User: The target is a bacterial CoA-binding domain-containing protein.

Target sequence: MNKKTVIIGATTNPSRYAYFAADRLTNAGHEIVPVGIKKGEVFGEQILDIRKSPKVDNVDTVTLYLGARHQPEYYDYLLSLNPKRIIFNPGTENPELVNLAKEKGIETEYACTLVMLGSGVY

Starting antibody Fv, with VH and VL each numbered sequentially: VH: QVQLVQSGAEVKKPGASVKVSCKASGYTFTNFMLHWVRQAPGQGLEWMGYIMPLEDATKYAQNFQDRVTMTRDTSISTAYMELSRLRSDDTAVYYCARQDPITSKSGLEYWGQGTTVTVSS VL: DIVMSQSPSSLSASVGDRVTITCKSSQSRGTSRIRLLLFAWYQQKPGKSPKLLIYWGSKLESGVPDRFSGSGSGTDFTLTISSLQPEDFATYYCQQGYSIMTFGQGTKLEIK

This is the structural model for those sequences.
Amino acid sequence: MNKKTVIIGATTNPSRYAYFAADRLTNAGHEIVPVGIKKGEVFGEQILDIRKSPKVDNVDTVTLYLGARHQPEYYDYLLSLNPKRIIFNPGTENPELVNLAKEKGIETEYACTLVMLGSGVY
Amino acid sequence: QVQLVQSGAEVKKPGASVKVSCKASGYTFTNFMLHWVRQAPGQGLEWMGYIMPLEDATKYAQNFQDRVTMTRDTSISTAYMELSRLRSDDTAVYYCARQDPITSKSGLEYWGQGTTVTVSS
Amino acid sequence: DIVMSQSPSSLSASVGDRVTITCKSSQSRGTSRIRLLLFAWYQQKPGKSPKLLIYWGSKLESGVPDRFSGSGSGTDFTLTISSLQPEDFATYYCQQGYSIMTFGQGTKLEIK
Repeated sequence: MNKKTVIIGATTNPSRYAYFAADRLTNAGHEIVPVGIKKGEVFGEQILDIRKSPKVDNVDTVTLYLGARHQPEYYDYLLSLNPKRIIFNPGTENPELVNLAKEKGIETEYACTLVMLGSGVY
Repeated sequence: QVQLVQSGAEVKKPGASVKVSCKASGYTFTNFMLHWVRQAPGQGLEWMGYIMPLEDATKYAQNFQDRVTMTRDTSISTAYMELSRLRSDDTAVYYCARQDPITSKSGLEYWGQGTTVTVSS
Repeated sequence: DIVMSQSPSSLSASVGDRVTITCKSSQSRGTSRIRLLLFAWYQQKPGKSPKLLIYWGSKLESGVPDRFSGSGSGTDFTLTISSLQPEDFATYYCQQGYSIMTFGQGTKLEIK
């Protein structure tokens, strides 16, 4: 049950929710693509630089750990990933991006990836 | 034991501001979200917003957006809610409440005792 | 904005009765399984802080008696008390949303 997941706002800092999400997604058997401005590797995957708009094919889910005020400069990139869904984790809720995603037929959810994984509904 | 202890009751005049504190103990303050919820006399619960203390990230309910400020001081495990330009209909009990973003509950498991704010001319 | 409509607004019942309180969301988001996960129920007694009863729409909080149950589908969510006890007379609130929250207006459950 692999749902290829792009993690936006990925980090190597083990005290951050994006780090826990990368761990839990990997343990649940999901392919992860970490993307952000931080450098390093998480659970065997190199963090790709979001500022270079790295291409990712066959994306099921985008999970956002990027604060709403930082999202506008990346709208075009996020939508270009063409995911089935975008999950807005706590602190990332953004009605403007929700509306843009809706126009492209992308499902959006104000939720928590860790909750969805822990409860078995991811 | 998890505790959220709030500051004492306040009496304010219209146009003033109030700042309510919420001191957390019994857990790692920065690991949990804190919400502020108010309840006018004889009325229901009204969500005001949240703070994520580690990131200092906030989100406010739309009808409070331009009057509320939520802050924290992580060195003393204390969150604050400040409401400005008070009106008589801001008279309420103000609660802080904790939510665990990792262990997965969709609700507010621990609540402060509440702070009564009375706004009268 | 999501509006939560809770019904009934008040209810008189006797000890031993089965009661049902319904909460309706004005909007649905995500799949039906995710929507249920965003729901919680609270009990509040006069002069007290609210007490979490149900999270994820149907999961009992620790220490909550099993006469309480929660369920739902689509935009309709239900709290059921299978056999009322004297300590159950209180006001009940539903809540929708994980981080951005909306409460129902409350249901006051009184002794008949």

Advisor: All structures and binding effects here are predictions from modelled interfaces, not measurements.

User: Does VH E55L weaken or strengthen binding to the target?

Advisor: It weakens predicted binding. VH E55, in CDR-H2, only grazes target R16 and Y17, yet with leucine there the complex cannot be modelled reliably. A negative charge near the target's arginine may matter more than that light contact suggests. The starting design remains the running best.

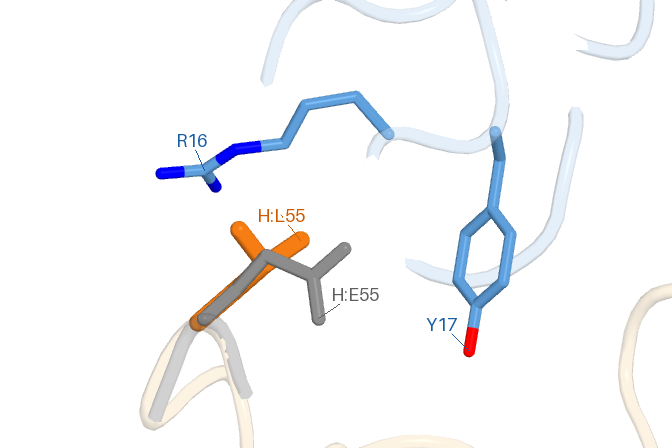
VH E55L beside target R16 and Y17, with the old side chain gray, the new one orange and target residues blue. These views use one predicted model apiece and draw its polar contacts as dashes; the text follows the consensus of the predictions, so the two can differ.

User: Is VL T31S bad news for binding?

Advisor: No, the prediction is good news, and this becomes the running best. Threonine at this CDR-L1 position hardly reaches target E109, whereas serine hydrogen-bonds to it. Losing the methyl group probably frees the hydroxyl to face the carboxylate. Nearby, VL R33 gains a hydrogen bond to the backbone of target Y122, though it also approaches the like-charged target K3.

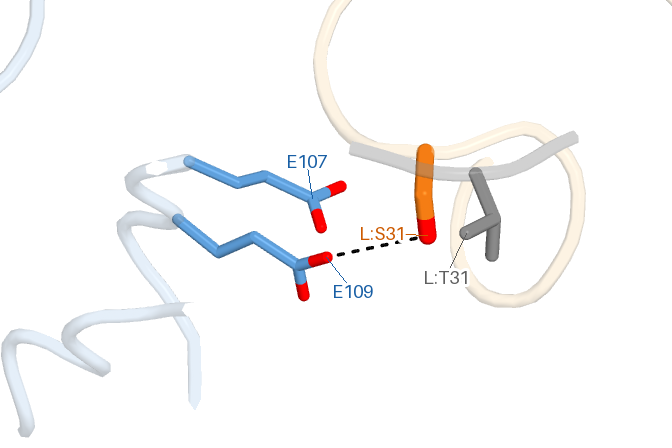
VL T31S with target E107 and E109.

User: Do VH M52Q and VL I34L give better affinity than the running best has?

Advisor: No, far poorer predicted affinity, so both are dropped. VH M52 rests against target Y17 and P90, and VL I34 against target E109. The variant has no dependable pose. Polar glutamine may suit those rings less well than methionine does, but the step cannot separate that from the changed branching at VL 34.

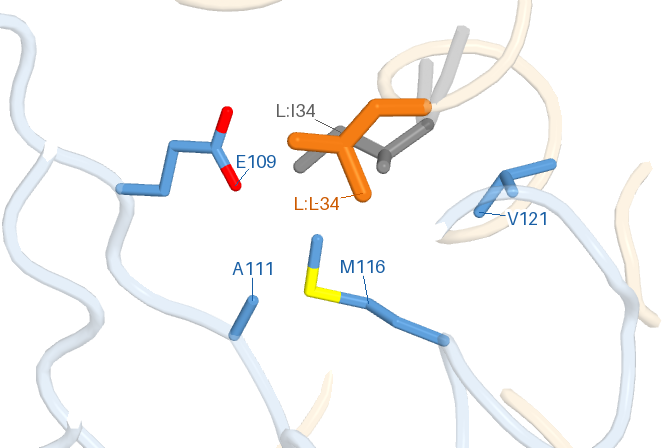
VL I34L with target E109, A111, M116 and V121.

User: Do VH E55Q and VL R33F weaken or strengthen binding?

Advisor: They weaken it in the model, and neither is kept. In the running best, VH E55 forms a salt bridge with target R16, which neutral glutamine cannot retain. VL R33 hydrogen-bonds to the backbone of target V121 and Y122, while phenylalanine only brushes V121. The bond from VL S31 to target E109 goes too, so polar contacts suffer on both chains.

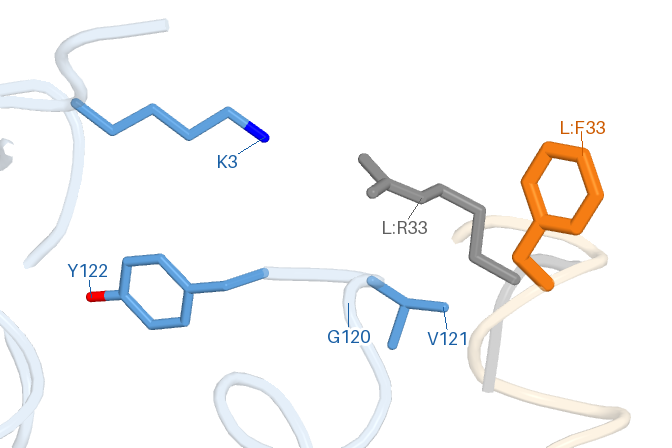
VL R33F with target K3, G120, V121 and Y122.

User: Are VH I102K and VH T103W bad news for binding?

Advisor: Yes, very bad news in the prediction, and the running best stands. VH I102, in CDR-H3, lies against target Y17, F20 and L114, while VH T103 skims target V115. No convincing pose emerges after the mutations. Placing a charge in that hydrophobic patch is a likely cost, though the bulky tryptophan could also contribute.

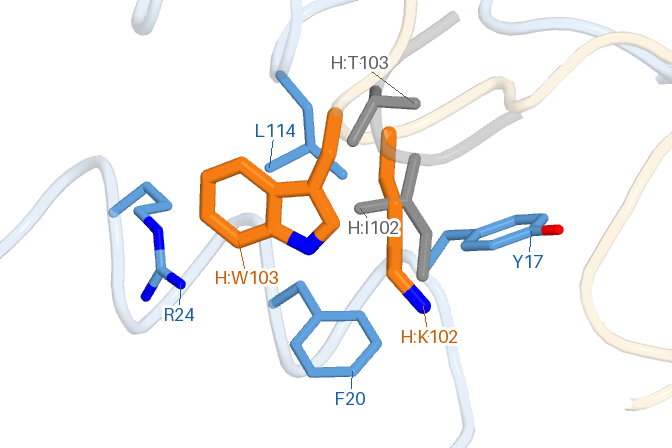
VH I102K and T103W with target Y17, F20, R24 and L114.

User: Do VH N31G and VH F32Y improve on the affinity of the running best?

Advisor: No, predicted affinity is about equal, and they are not carried forward. VH 31, in CDR-H1, hydrogen-bonds to target Y17 through its backbone, which glycine does just as asparagine does. VH 32 stays at the fringe of the same tyrosine with either ring. Neither side chain seems to contribute much.

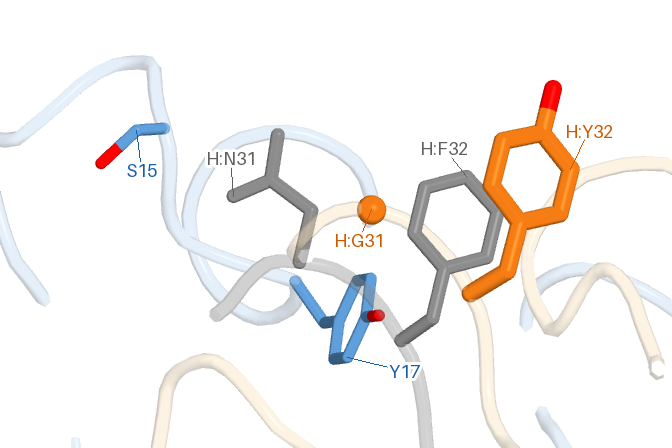
VH N31G and F32Y with target S15 and Y17.

User: Do VH D100A, VH S104G and VL Y98S weaken or strengthen binding?

Advisor: They weaken predicted binding greatly and are discarded. VL Y98, in CDR-L3, covers target A111, C112 and V115, VH S104 meets target C112, and VH D100 has no consistent target contact. The variant cannot be placed with confidence. Shrinking these side chains plausibly leaves a hydrophobic surface uncovered, but no single mutation can be blamed.

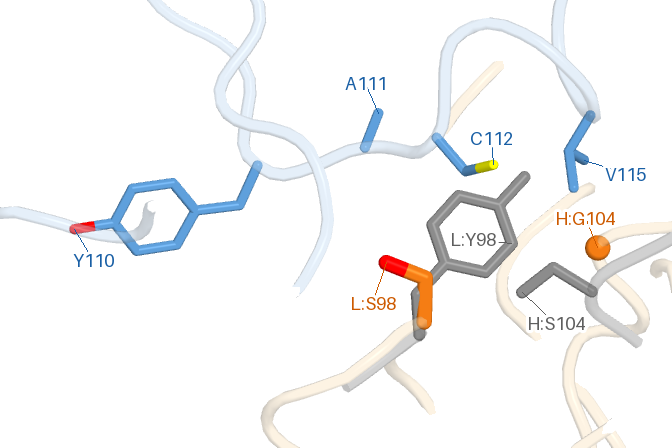
VL Y98S and VH S104G with target Y110, A111, C112 and V115.

User: Are VH L54G, VH P101L and VL L37I bad news for binding?

Advisor: No, they are predicted to be good news, and all three enter the running best. At VH 101, proline lies against target Y17, whereas leucine reaches target P90 and C112. Its neighbours gain hydrogen bonds: the VH I102 backbone to target R24, and VH S104 to the backbone of target L114. Replacing the rigid proline may let CDR-H3 settle differently, though the credit belongs to the set. VH G54 gives up most contact with target R16, VL I37 keeps target S119 and V121, and VL S31 loses its bond to target E109.

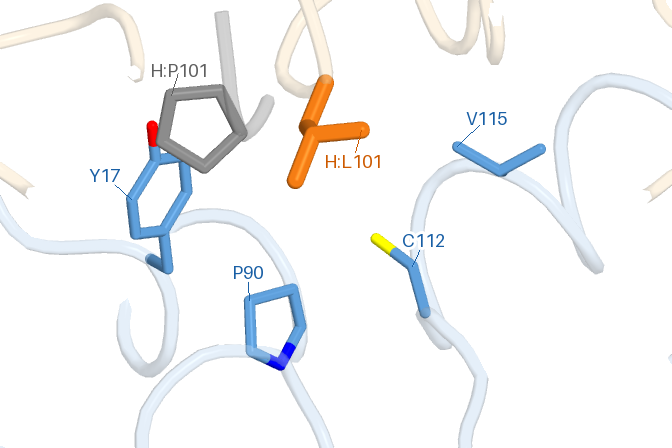
VH P101L with target Y17, P90, C112 and V115.

User: Do VH F32Y and VL S99G give better affinity than the running best has?

Advisor: No, computed affinity is about the same, so nothing changes. VL S99 touches target P90 and hydrogen-bonds to target E93, and glycine nearly loses both. Meanwhile, VH Y32 gains a backbone hydrogen bond to target Y17, and VH Y50 packs against target E93. The gains and losses may cancel.

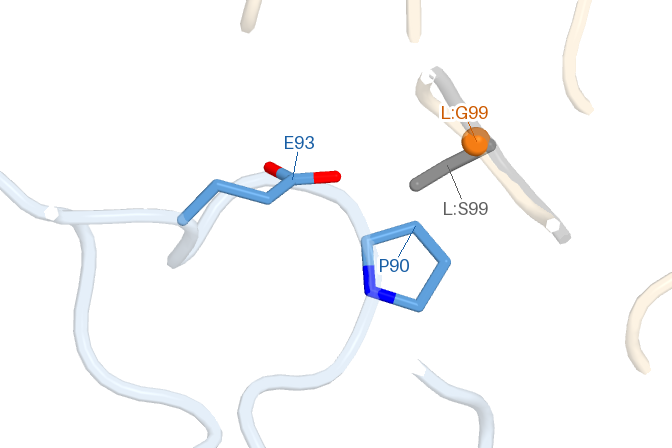
VL S99G with target P90 and E93.

User: Do VH N31M, VH S104W and VL I34Y weaken or strengthen binding?

Advisor: They sharply weaken modelled binding, and none is kept. Beforehand, the VH N31 backbone bonds to target Y17, VH S104 bonds to the target L114 backbone beside G118, and VL I34 contacts target E109 and V121. Afterwards there is no trustworthy pose. The large rings may not fit where serine and isoleucine sit.

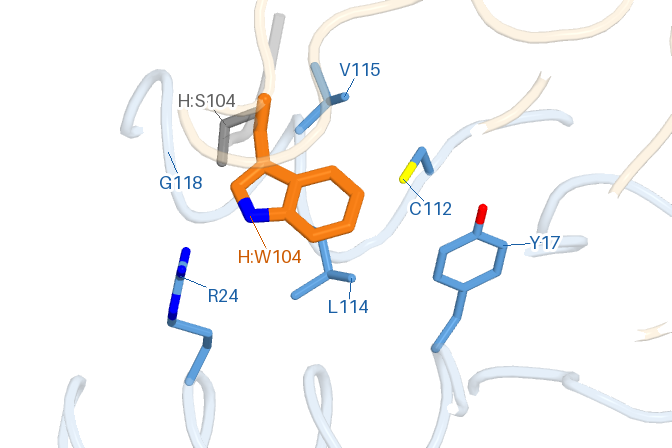
VH S104W with target Y17, R24, C112, L114, V115 and G118.

User: Are VH Y50L and VH G54A bad news for binding?

Advisor: Yes, the predicted loss is large, and both are dropped. VH Y50 hydrogen-bonds to target E93 and the backbone of target G91. Leucine, shorter and without a hydroxyl, makes no lasting contact. Packing against target P90, E93 and V115 also erodes elsewhere. VH A54 gains packing and a backbone hydrogen bond with target R16, so the missing tyrosine is the likelier cause, although it is not tested alone.

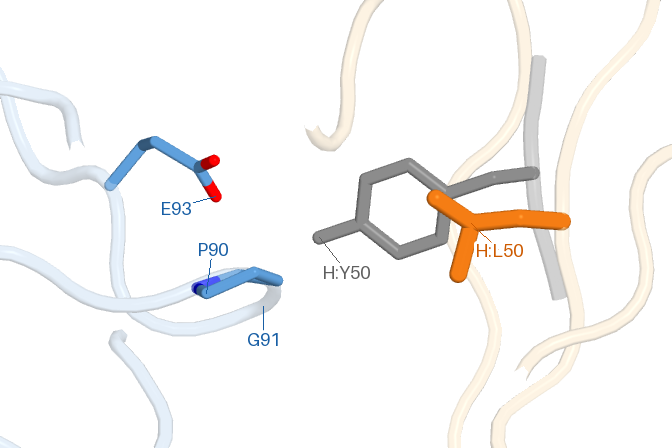
VH Y50L with target P90, G91 and E93.

User: Do VH E55L, VH K105S and VL I100H give better affinity than the running best has?

Advisor: No, much poorer expected affinity, so the running best stays. VL I100 sits against target E93 and Y110, and the more polar histidine holds neither. VH Y50 also loses its hydrogen bond to target E93. VH 55 keeps target R16 but loses Y17, while VH 105 remains marginal at target V115. VH E55L is unfavorable alone, so the histidine may account for only part of the loss.

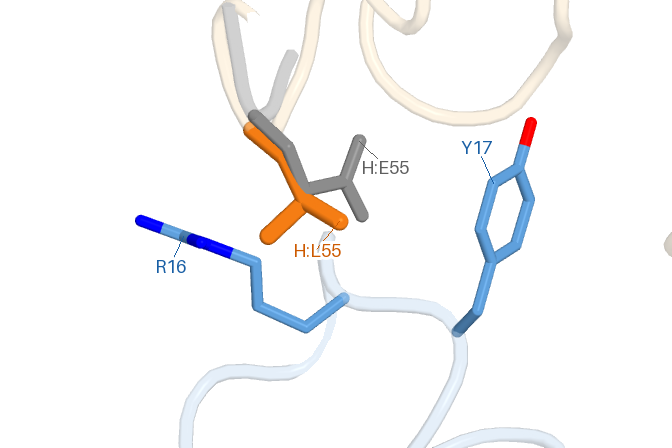
VH E55L with target R16 and Y17.

User: Do VL R29Q and VL Y98F weaken or strengthen binding?

Advisor: They strengthen predicted binding and form the new running best. VL R29 skirts target K102 and T108, while glutamine skirts target Y110. VL F98 retains target A111 and V115, though not C112, and VL S31 regains its bond to target E109. Removing a positive charge near a lysine could help, as could removing a hydroxyl beside nonpolar residues. The gain comes despite VL R33 moving near the positive target K3 and R85.

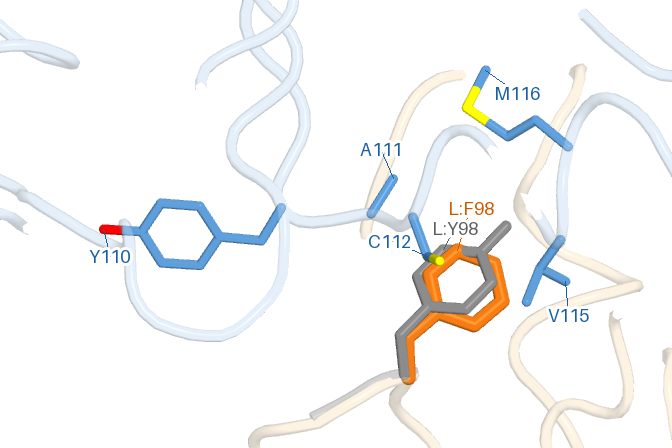
VL Y98F with target Y110, A111, C112, V115 and M116.

User: Are VL F98L and VL I100L bad news for binding?

Advisor: No, good news in the model, and both join the running best. VL L98 still covers target A111 and V115, so that patch does not appear to need an aromatic ring. VL L100 adds target Y110 to the E93 contact that isoleucine makes. VH K59 now also lies against target E93 and bonds to its backbone. The leucines may let the surrounding loops fit more closely.

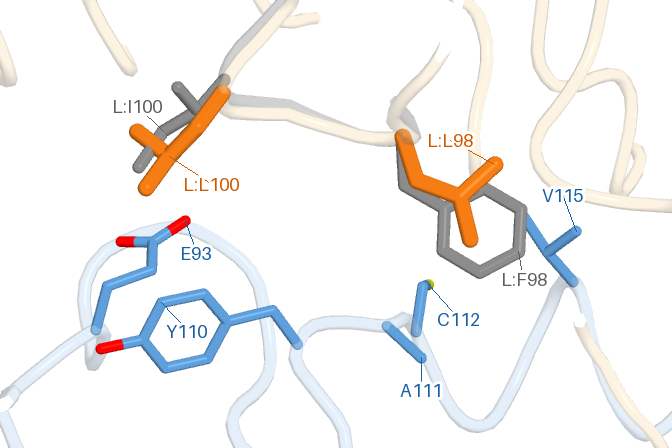
VL F98L and I100L with target E93, Y110, A111, C112 and V115.

User: Do VH L101Y and VL L100F improve on the affinity of the running best?

Advisor: No, predicted affinity is far poorer, and both leucines stay. VH Y101 keeps target P90 and C112 and adds Y17. VL F100 loses target Y110, and VH K59 no longer packs against target E93. These modest changes do not explain so large a drop, though the rings may be too bulky.

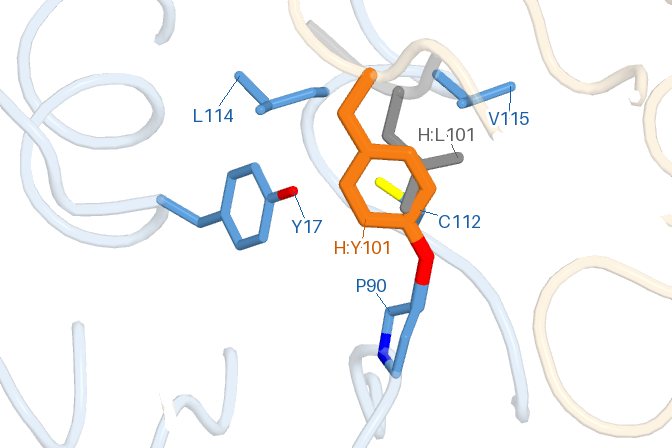
VH L101Y with target Y17, P90, C112, L114 and V115.

User: Does VH S104G weaken or strengthen binding?

Advisor: It weakens computed binding, so serine stays. VH S104 hydrogen-bonds to the backbone of target L114, in a helix, while glycine only grazes target L114 and V115. A new contact between VL L38 and target A111 does not compensate. This mutation comes alone, so the serine itself matters, probably through its hydroxyl and perhaps by keeping the loop less flexible.

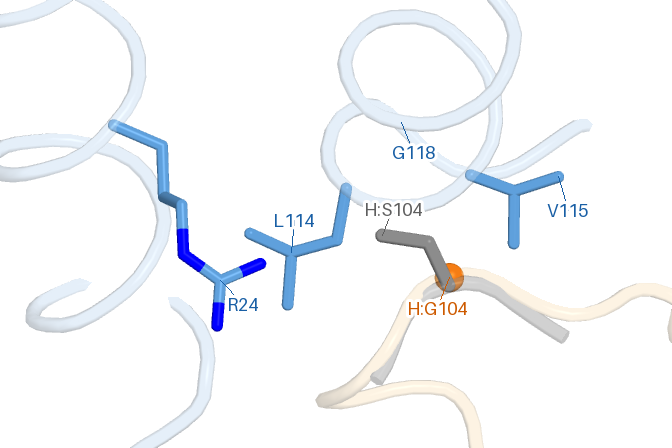
VH S104G with target R24, L114, V115 and G118.

User: Are VL R33W and VL L98W bad news for binding?

Advisor: Yes, predicted binding falls steeply, and neither is kept. VL W33 loses the arginine's hydrogen bonds to the backbone of target V121 and Y122. VL W98 keeps target A111 and V115, adds M116 and bonds to E109. However, target E109 loses its contacts with VL I34 and the VL S31 backbone, and VH K59 loses its bond to target E93. The larger ring may gain contacts at its neighbours' expense.

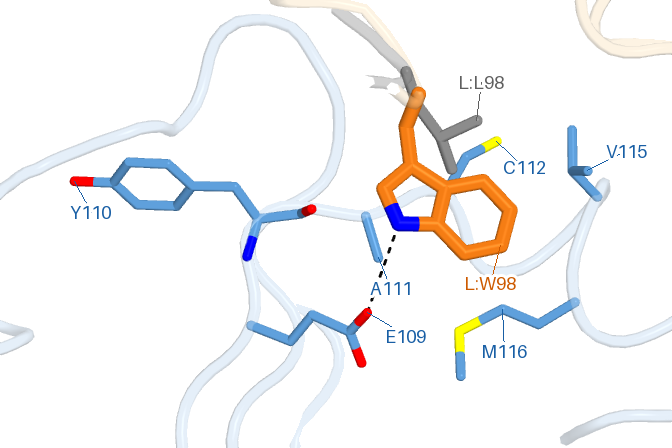
VL L98W with target E109, Y110, A111, C112, V115 and M116.

User: Which design is best overall?

Advisor: The one carrying VH L54G and P101L with VL R29Q, T31S, L37I, Y98L and I100L. Its predicted binding is far better than the starting design's, and its interface is modelled with confidence.

Its sequence: VH: QVQLVQSGAEVKKPGASVKVSCKASGYTFTNFMLHWVRQAPGQGLEWMGYIMPGEDATKYAQNFQDRVTMTRDTSISTAYMELSRLRSDDTAVYYCARQDLITSKSGLEYWGQGTTVTVSS VL: DIVMSQSPSSLSASVGDRVTITCKSSQSQGSSRIRLILFAWYQQKPGKSPKLLIYWGSKLESGVPDRFSGSGSGTDFTLTISSLQPEDFATYYCQQGLSLMTFGQGTKLEIK

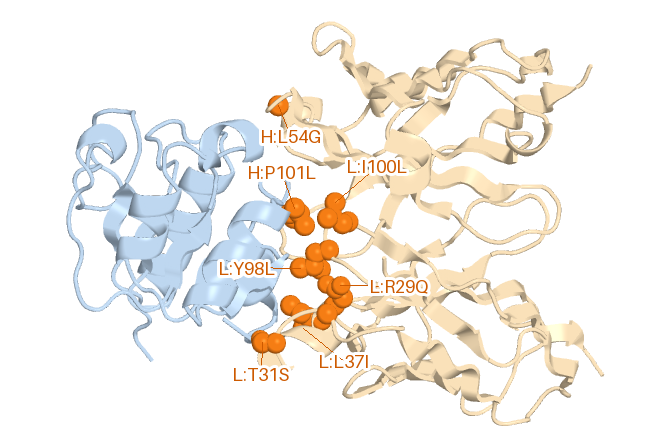
The whole final complex, with the target pale blue, the binder pale orange and side chains that differ from the start as orange spheres.

User: What does this target want from a binder?

Advisor: The predictions favor medium-sized hydrophobic side chains on its nonpolar patches. VH M33, M52, L101 and I102 together cover target Y17, F20, P90 and C112. VL L98 covers target A111 and V115, VL L100 meets target E93 and Y110, and VL I34, I37 and W56 line the target stretch from M116 to V121.

Around that packing, they favor well-placed hydrogen bonds: VH Y50, VH K59 and VL S99 at the target's G91 to E93 loop, a small hydroxyl at VL 31 for target E109, another at VH 104 for the target L114 backbone, and VL R33 for the backbone at the target's C-terminus. Glutamate is preferred at VH 55, near target R16. Only the preferences at VL 31, VH 55 and VH 104 rest on single mutations.

The predictions argue against a charge at VH 102, glutamine at VH 52, serine at VL 98 and the loss of VH Y50. They also disfavor tryptophan at VL 98 and aromatic rings at VH 101, VH 104, VL 33, VL 34 and VL 100, although each of these warnings comes from mutations made in combination.